Researcher: The target is a DUF3575 domain-containing protein from the Bacteroidota/Chlorobiota group.

Target sequence: MKKILVLLFFSVCMNSYAQKNVLKFNPVSLIFGVGKVTYENVLTESTSFELSATYNSLDLGLLGKSTGVGGQVKYKIYFSDTAPDGWYVAPAVGYSGTKYESMGSDYGINGFSIAGLVGHQWVFGDGRGFTIDINTGIGYNNWSVDGDAVITRGDGLGLKGNLSFGWAF

Starting nanobody sequence: QVQLVESGGGLVQPGGSLRLSCAASGFTFSIYTMNWYRQVPGQGLEWVTSINLFGLTSYADSVKGRFTVSRDNPKSTVSLQMNSLKPEDTGVYYCMASFEFGGLILHWGQGTQVTVSS

Here is the predicted structure of the unmutated complex.
Amino acid sequence: MKKILVLLFFSVCMNSYAQKNVLKFNPVSLIFGVGKVTYENVLTESTSFELSATYNSLDLGLLGKSTGVGGQVKYKIYFSDTAPDGWYVAPAVGYSGTKYESMGSDYGINGFSIAGLVGHQWVFGDGRGFTIDINTGIGYNNWSVDGDAVITRGDGLGLKGNLSFGWAF
Amino acid sequence: QVQLVESGGGLVQPGGSLRLSCAASGFTFSIYTMNWYRQVPGQGLEWVTSINLFGLTSYADSVKGRFTVSRDNPKSTVSLQMNSLKPEDTGVYYCMASFEFGGLILHWGQGTQVTVSS
């Protein structure tokens, strides 16, 4: 069900906005068990819409396991009329859910995030080719816990970062 | 190699105090949010407190006013001072470091037992 909805959303976005596109992934986070795939669609010469999906999996041995999925939406505003290339700011919102298995109990931590990001994207090959995107910013996370036992939620401001590589077409 | 090692747990009478410590290595400690969680027997994992890279702290309502979290970035340690301990505070206390890069990166310690019993 979720995979079908994601594919349908990509199809609509590509049909509605299909002048320039970028597909990206973050290889650095894979070292830490986090996979991220990102699709960007240019809306105007200075703006784009970006959709990301994440998957994380950690096996902590005796401490337990975690597995999670998430999504993020960014609205990227480039300072120049050169989207998807150049300096940008991006308000972003995200939602994630992570399931923990620990000490004979299963529970989930779900949450949303809001963030303000600043970054730079390099697009080589005269706007169609290899792409590098790096950003950083401050986000606020609001977590809630679903499950039998844990009641307390955690909140807070945090530093966020991302490095992606991809292909513009 | 990333490693988090908790220490300072033990047996204490109600109303007593303990100080937990968590020594970190293998990552850039100063940019991580450091967290304390506890596992109460027969219940799930409960968030206790966090301290972010700016030194801003937050606490669960059940421990506010009794527990104090602090971090020492040069020594890559986070500490939890637990005062006015109650039997309900009994559990295994875990240190967790979190950072968002592309997605949420988590590092967990192995835990230290805290028992509050008369």

Modeller: The structures and the effect of every mutation are inferred from computational predictions, not measured.

Researcher: With each chain numbered sequentially, the first trial is G102W in the binder's CDR3. The glycine's backbone hydrogen-bonds to target K36 and G161. Is binding impaired?

Modeller: Yes, predicted binding is severely impaired, and the binder has no reliable placement. The backbone probably lies too close to the target strand to leave room for tryptophan.

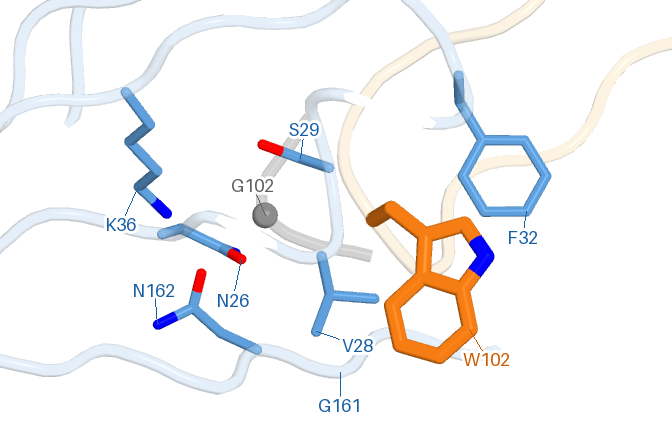
G102W near target F32, K36 and G161, with the old residue gray, the new one orange and target residues blue. Each close-up shows one of several predicted models, with close polar atoms joined by dashes; the text follows the consensus of the predictions, so the two can differ.

Researcher: Binder F101 rests against target V28, G161, N162 and L163, while binder L104 grazes target V34 and W143. Rate F101S/L104Y as a modification.

Modeller: Very harmful, the prediction suggests, with no dependable bound arrangement. Losing the phenyl ring's packing is a plausible cause, but this pair cannot separate the two mutations.

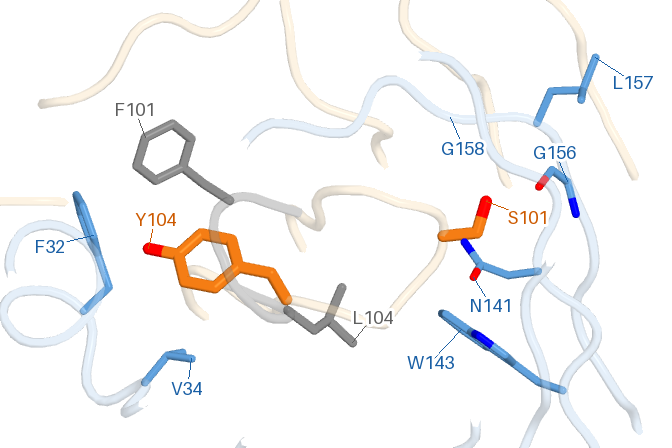
F101S/L104Y, overlaid on the earlier pose, with target F32, V34 and W143.

Researcher: Binder E100 forms a salt bridge with target K160 and a backbone hydrogen bond with target G161. Binder G103 brushes target V34. What does E100G/G103D do to affinity?

Modeller: It sharply lowers predicted affinity and leaves the pose uncertain. Removing the salt bridge, loosening the loop or putting a charge beside valine could each contribute.

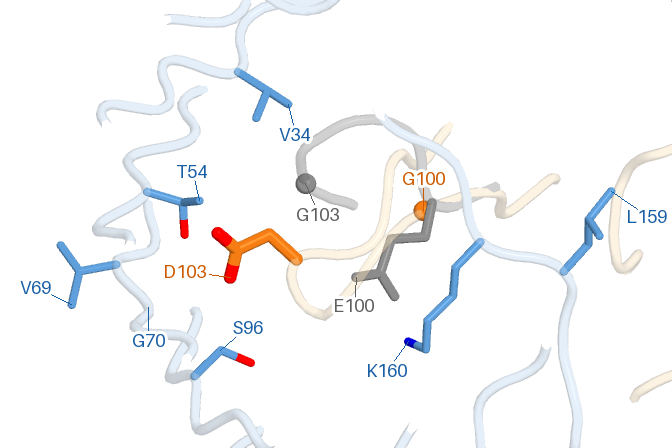
E100G/G103D, overlaid on the earlier pose, with target V34, T54 and K160.

Researcher: S58, in CDR2, makes only glancing contact with target D155. How would you describe the impact of S58D?

Modeller: Negligible in the prediction, so the starting design remains the baseline. The new aspartate sits near the like charge of target D155, but solvent may soften the repulsion at such a loose contact.

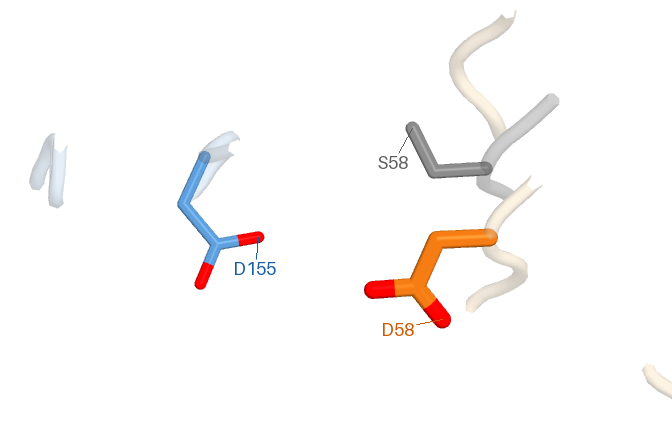
S58D beside target D155.

Researcher: G102Y replaces the binder glycine whose backbone bonds to target K36 and G161. Is this variant predicted to bind more strongly?

Modeller: No, it appears to bind far more weakly, and no convincing pose emerges. Tyrosine and tryptophan fare alike, suggesting that this spot needs glycine's small size or its backbone freedom.

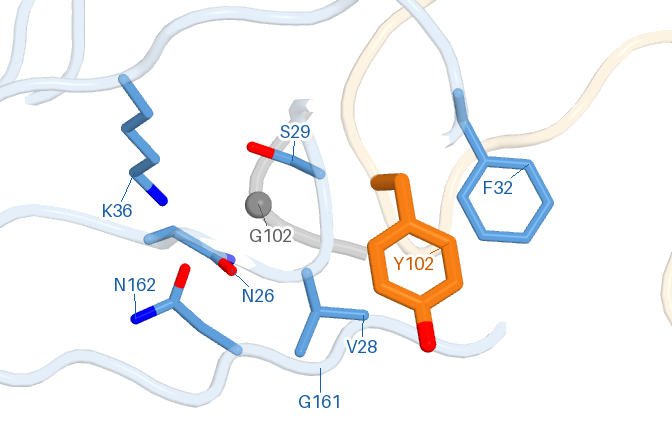
G102Y among target F32, K36 and G161.

Researcher: F101E/I105Y changes the binder ring lying against target V28 and L163, and the isoleucine against target F32. Should we consider it a downgrade from the baseline?

Modeller: Yes, a predicted downgrade, with a placement too uncertain to read contacts from. A carboxylate would probably suit that hydrophobic patch poorly, though the tyrosine's share is unknown.

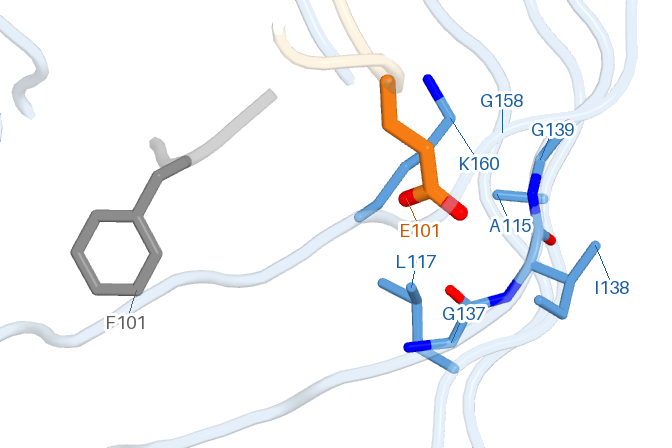
F101E, overlaid on the earlier pose, with target I138, G158 and K160.

Researcher: L53, in CDR2, leans on target L159. Is binding impaired by L53W?

Modeller: Not at all; predicted binding is enhanced, and L53W joins the baseline. Tryptophan keeps the contact with target L159 and also reaches I138 and G158. Its broad ring likely covers more of this nonpolar surface, where the target's glycine leaves room.

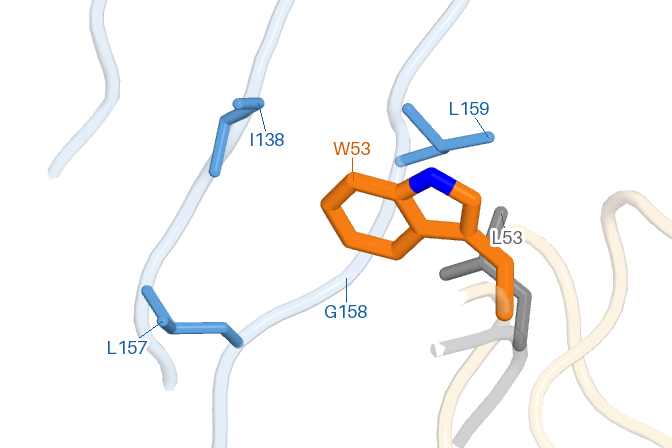
L53W with target I138, L157, G158 and L159.

Researcher: L106, in CDR3, sits against target L58. Rate L106E as a modification.

Modeller: Beneficial, according to the prediction, so the baseline now carries L53W/L106E. The glutamate hydrogen-bonds to target Y100 and forms a salt bridge with target R153. This position seems to have polar neighbours that leucine cannot engage.

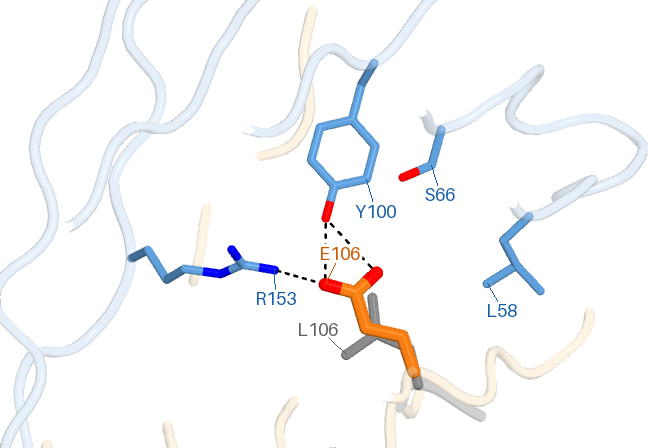
L106E with target L58, Y100 and R153.

Researcher: F101T alone replaces the binder ring covering target V28 and G161 through L163. What does it do to affinity?

Modeller: It greatly lowers predicted affinity, and the complex has no trustworthy pose. This isolates the importance of binder F101: threonine is probably too short and polar to cover the same patch.

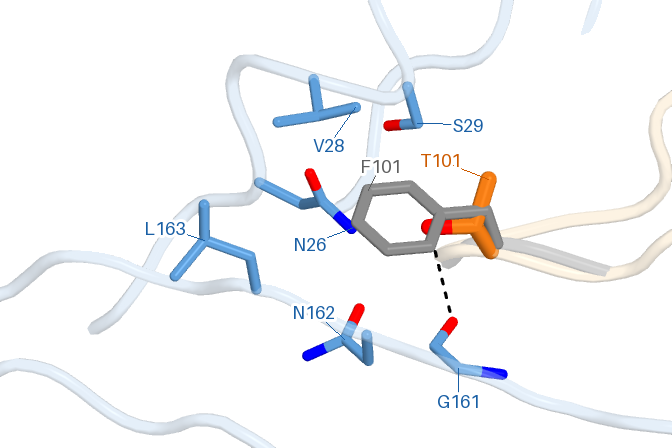
F101T with target V28, G161, N162 and L163.

Researcher: In this baseline, binder L104 lies against target W143. How would you describe the impact of L104D?

Modeller: Strongly negative in the prediction, with no settled binding position. Aspartate presumably gives up hydrophobic contact with the tryptophan and brings a charge that is costly to bury.

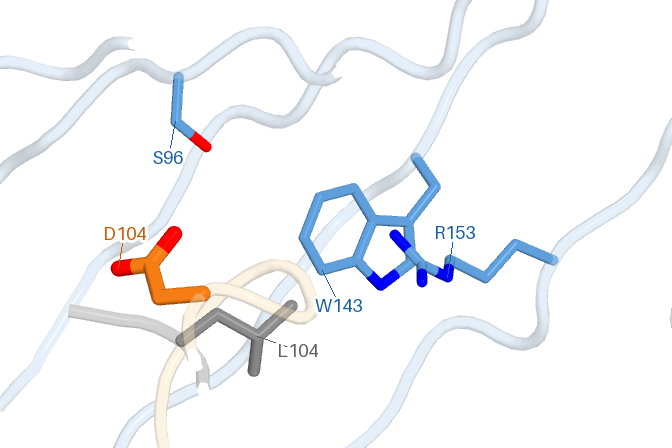
L104D, overlaid on the earlier pose, with target S96, W143 and R153.

Researcher: Binder W53 spans target I138 and L157 through L159, and binder L104 meets target W143. Is W53L/L104E predicted to bind more strongly?

Modeller: No, it appears to bind much more weakly, and its contacts cannot be assigned reliably. It undoes an earlier gain and again puts an acid at binder position 104, so both mutations may contribute.

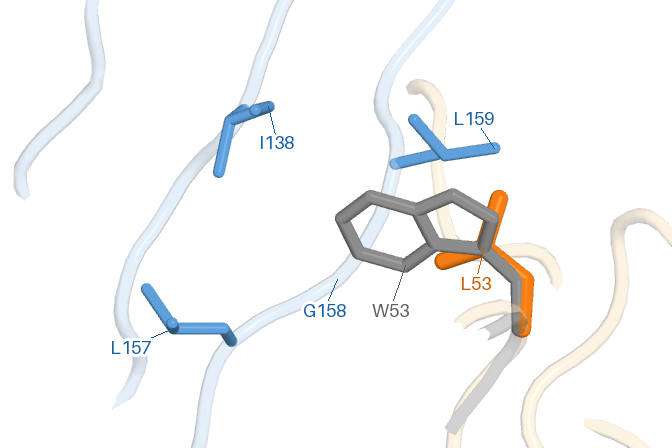
W53L, overlaid on the earlier pose, with target I138, L157, G158 and L159.

Researcher: Binder G103 lightly touches target V34 and T54. Should G103N count as a downgrade?

Modeller: Yes, it is a predicted downgrade. Asparagine settles against target V34 and binder L45 gains contact with target I151, but binder E106 loses its hydrogen bond to target Y100. The added side chain may nudge the loop out of position.

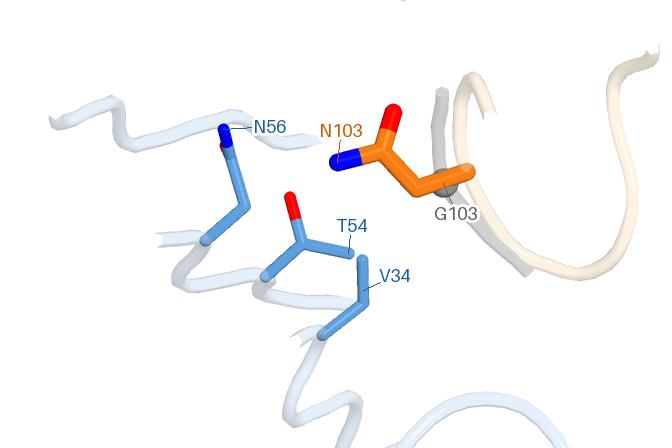
G103N with target V34, T54 and N56.

Researcher: I31, in CDR1, contacts target L159. Is binding impaired by I31V?

Modeller: No, predicted binding is preserved, though the mutation is not carried forward. Valine still reaches target L159, so the missing methyl group seems dispensable. Binder Y37, L45 and L104 pick up contacts with target T152, I151 and R153 respectively, without a clear benefit.

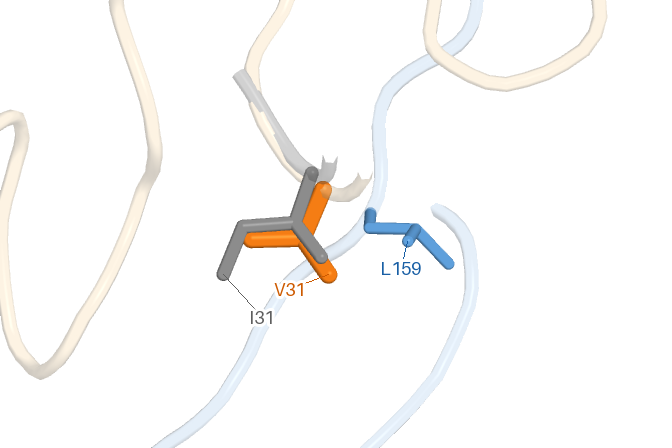
I31V beside target L159.

Researcher: F101S, now by itself, removes the binder ring from the patch around target V28 and L163. Rate that modification.

Modeller: Very harmful to predicted binding. Serine hydrogen-bonds to the backbone of target G161, but binder W53 loses contact with target I138 and G158, and binder G102 loses its bond to target K36. Some packing gained by binder E46 and W108 does not compensate. The ring may help seat the wider interface.

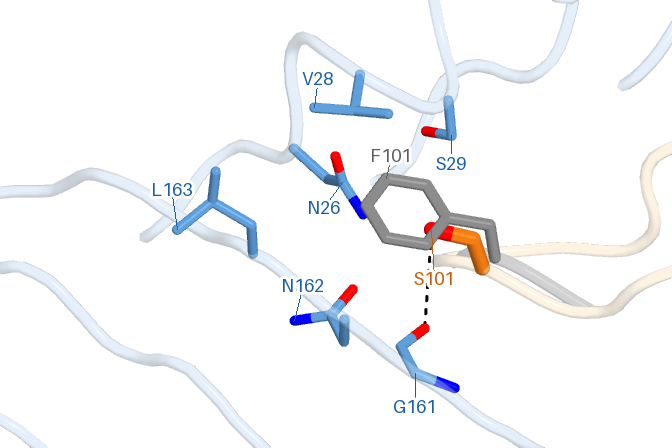
F101S with target V28, G161, N162 and L163.

Researcher: Binder E100 pairs with target K160 and the G161 backbone, while binder E106 bonds to target Y100 and R153. What does E100D/E106Q do to affinity?

Modeller: It raises predicted affinity, and both mutations enter the baseline. Aspartate keeps the glutamate's interactions, while glutamine gives up the hydrogen bond and salt bridge to rest on target L58. Elsewhere, binder E46, W47 and L56 gain packing with target T152, W143 and L157 respectively. Binder W47 stops packing against target T152, and binder G102 loses its bond to target K36.

These mixed contacts do not clearly explain the gain, and neither mutation can take sole credit. The salt bridge to target R153 does appear dispensable.

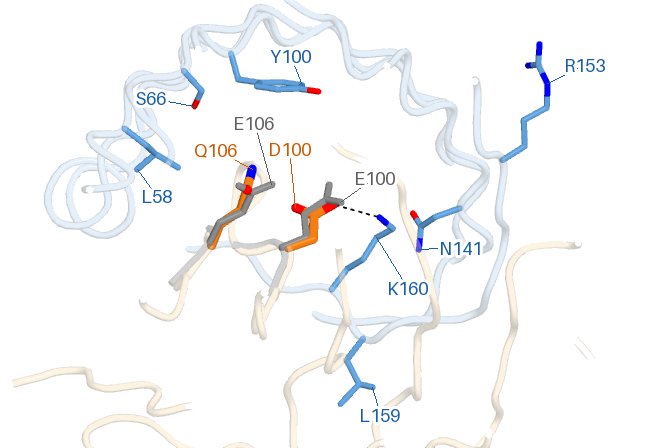
E100D/E106Q with target L58, Y100, R153 and K160.

Researcher: Binder I31 touches target L159, and S50 in CDR2 touches target W143. How would you describe the impact of I31V/S50L?

Modeller: Negative, the prediction indicates. Both residues keep their partners, so the contacts offer no explanation. I31V alone is neutral on the previous baseline, which casts suspicion on leucine's bulk without proving it responsible.

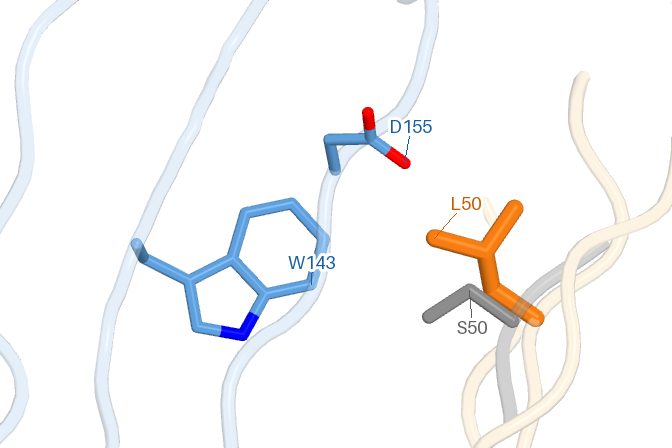
S50L with target W143 and D155.

Researcher: S50G/F101G removes the binder side chains facing target W143 and the patch around target V28 and L163. Is it predicted to bind more strongly?

Modeller: No, it appears to bind far more weakly, with no credible pose. That fits the other replacements of binder F101, although S50G may add to the loss.

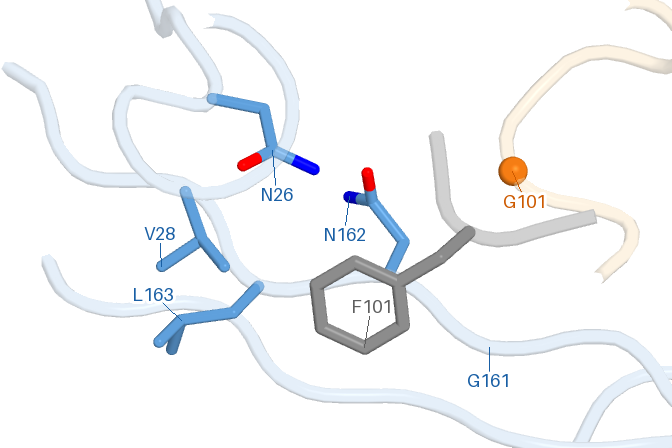
F101G, overlaid on the earlier pose, with target V28, G161 and L163.

Researcher: Which design is best overall?

Modeller: The one carrying L53W/E100D/L106Q relative to the start. Its predicted binding is far better, and its interface is modelled with confidence.

Final sequence: QVQLVESGGGLVQPGGSLRLSCAASGFTFSIYTMNWYRQVPGQGLEWVTSINWFGLTSYADSVKGRFTVSRDNPKSTVSLQMNSLKPEDTGVYYCMASFDFGGLIQHWGQGTQVTVSS

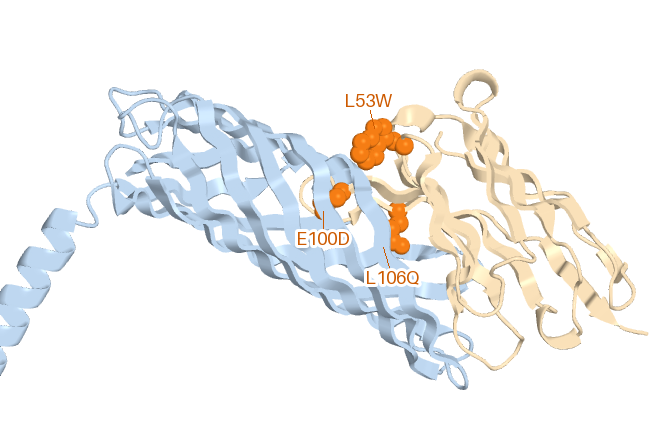
The final complex, with the target pale blue, the binder pale orange and the side chains of L53W/E100D/L106Q as orange spheres.

Researcher: What does this target want from a binder?

Modeller: The predictions favor a CDR3 that pairs its backbone with target G161. It carries an acid at binder position 100 for target K160, phenylalanine at 101 for the patch around target V28 and L163, glycines at 102 and 103, and leucine at 104. At binder position 106 they favor a polar side chain, with glutamine alongside D100 the best combination tried. In CDR2, they favor a broad aromatic at 53 over target I138, G158 and L159.

Binder I105 and H107 also cover target F32, and framework residues L45, W47 and W108 add packing, though none is tested alone. The predictions argue against small or polar replacements for binder F101, large rings at 102, asparagine at 103, acids at 104 and, less certainly, extra bulk at 50.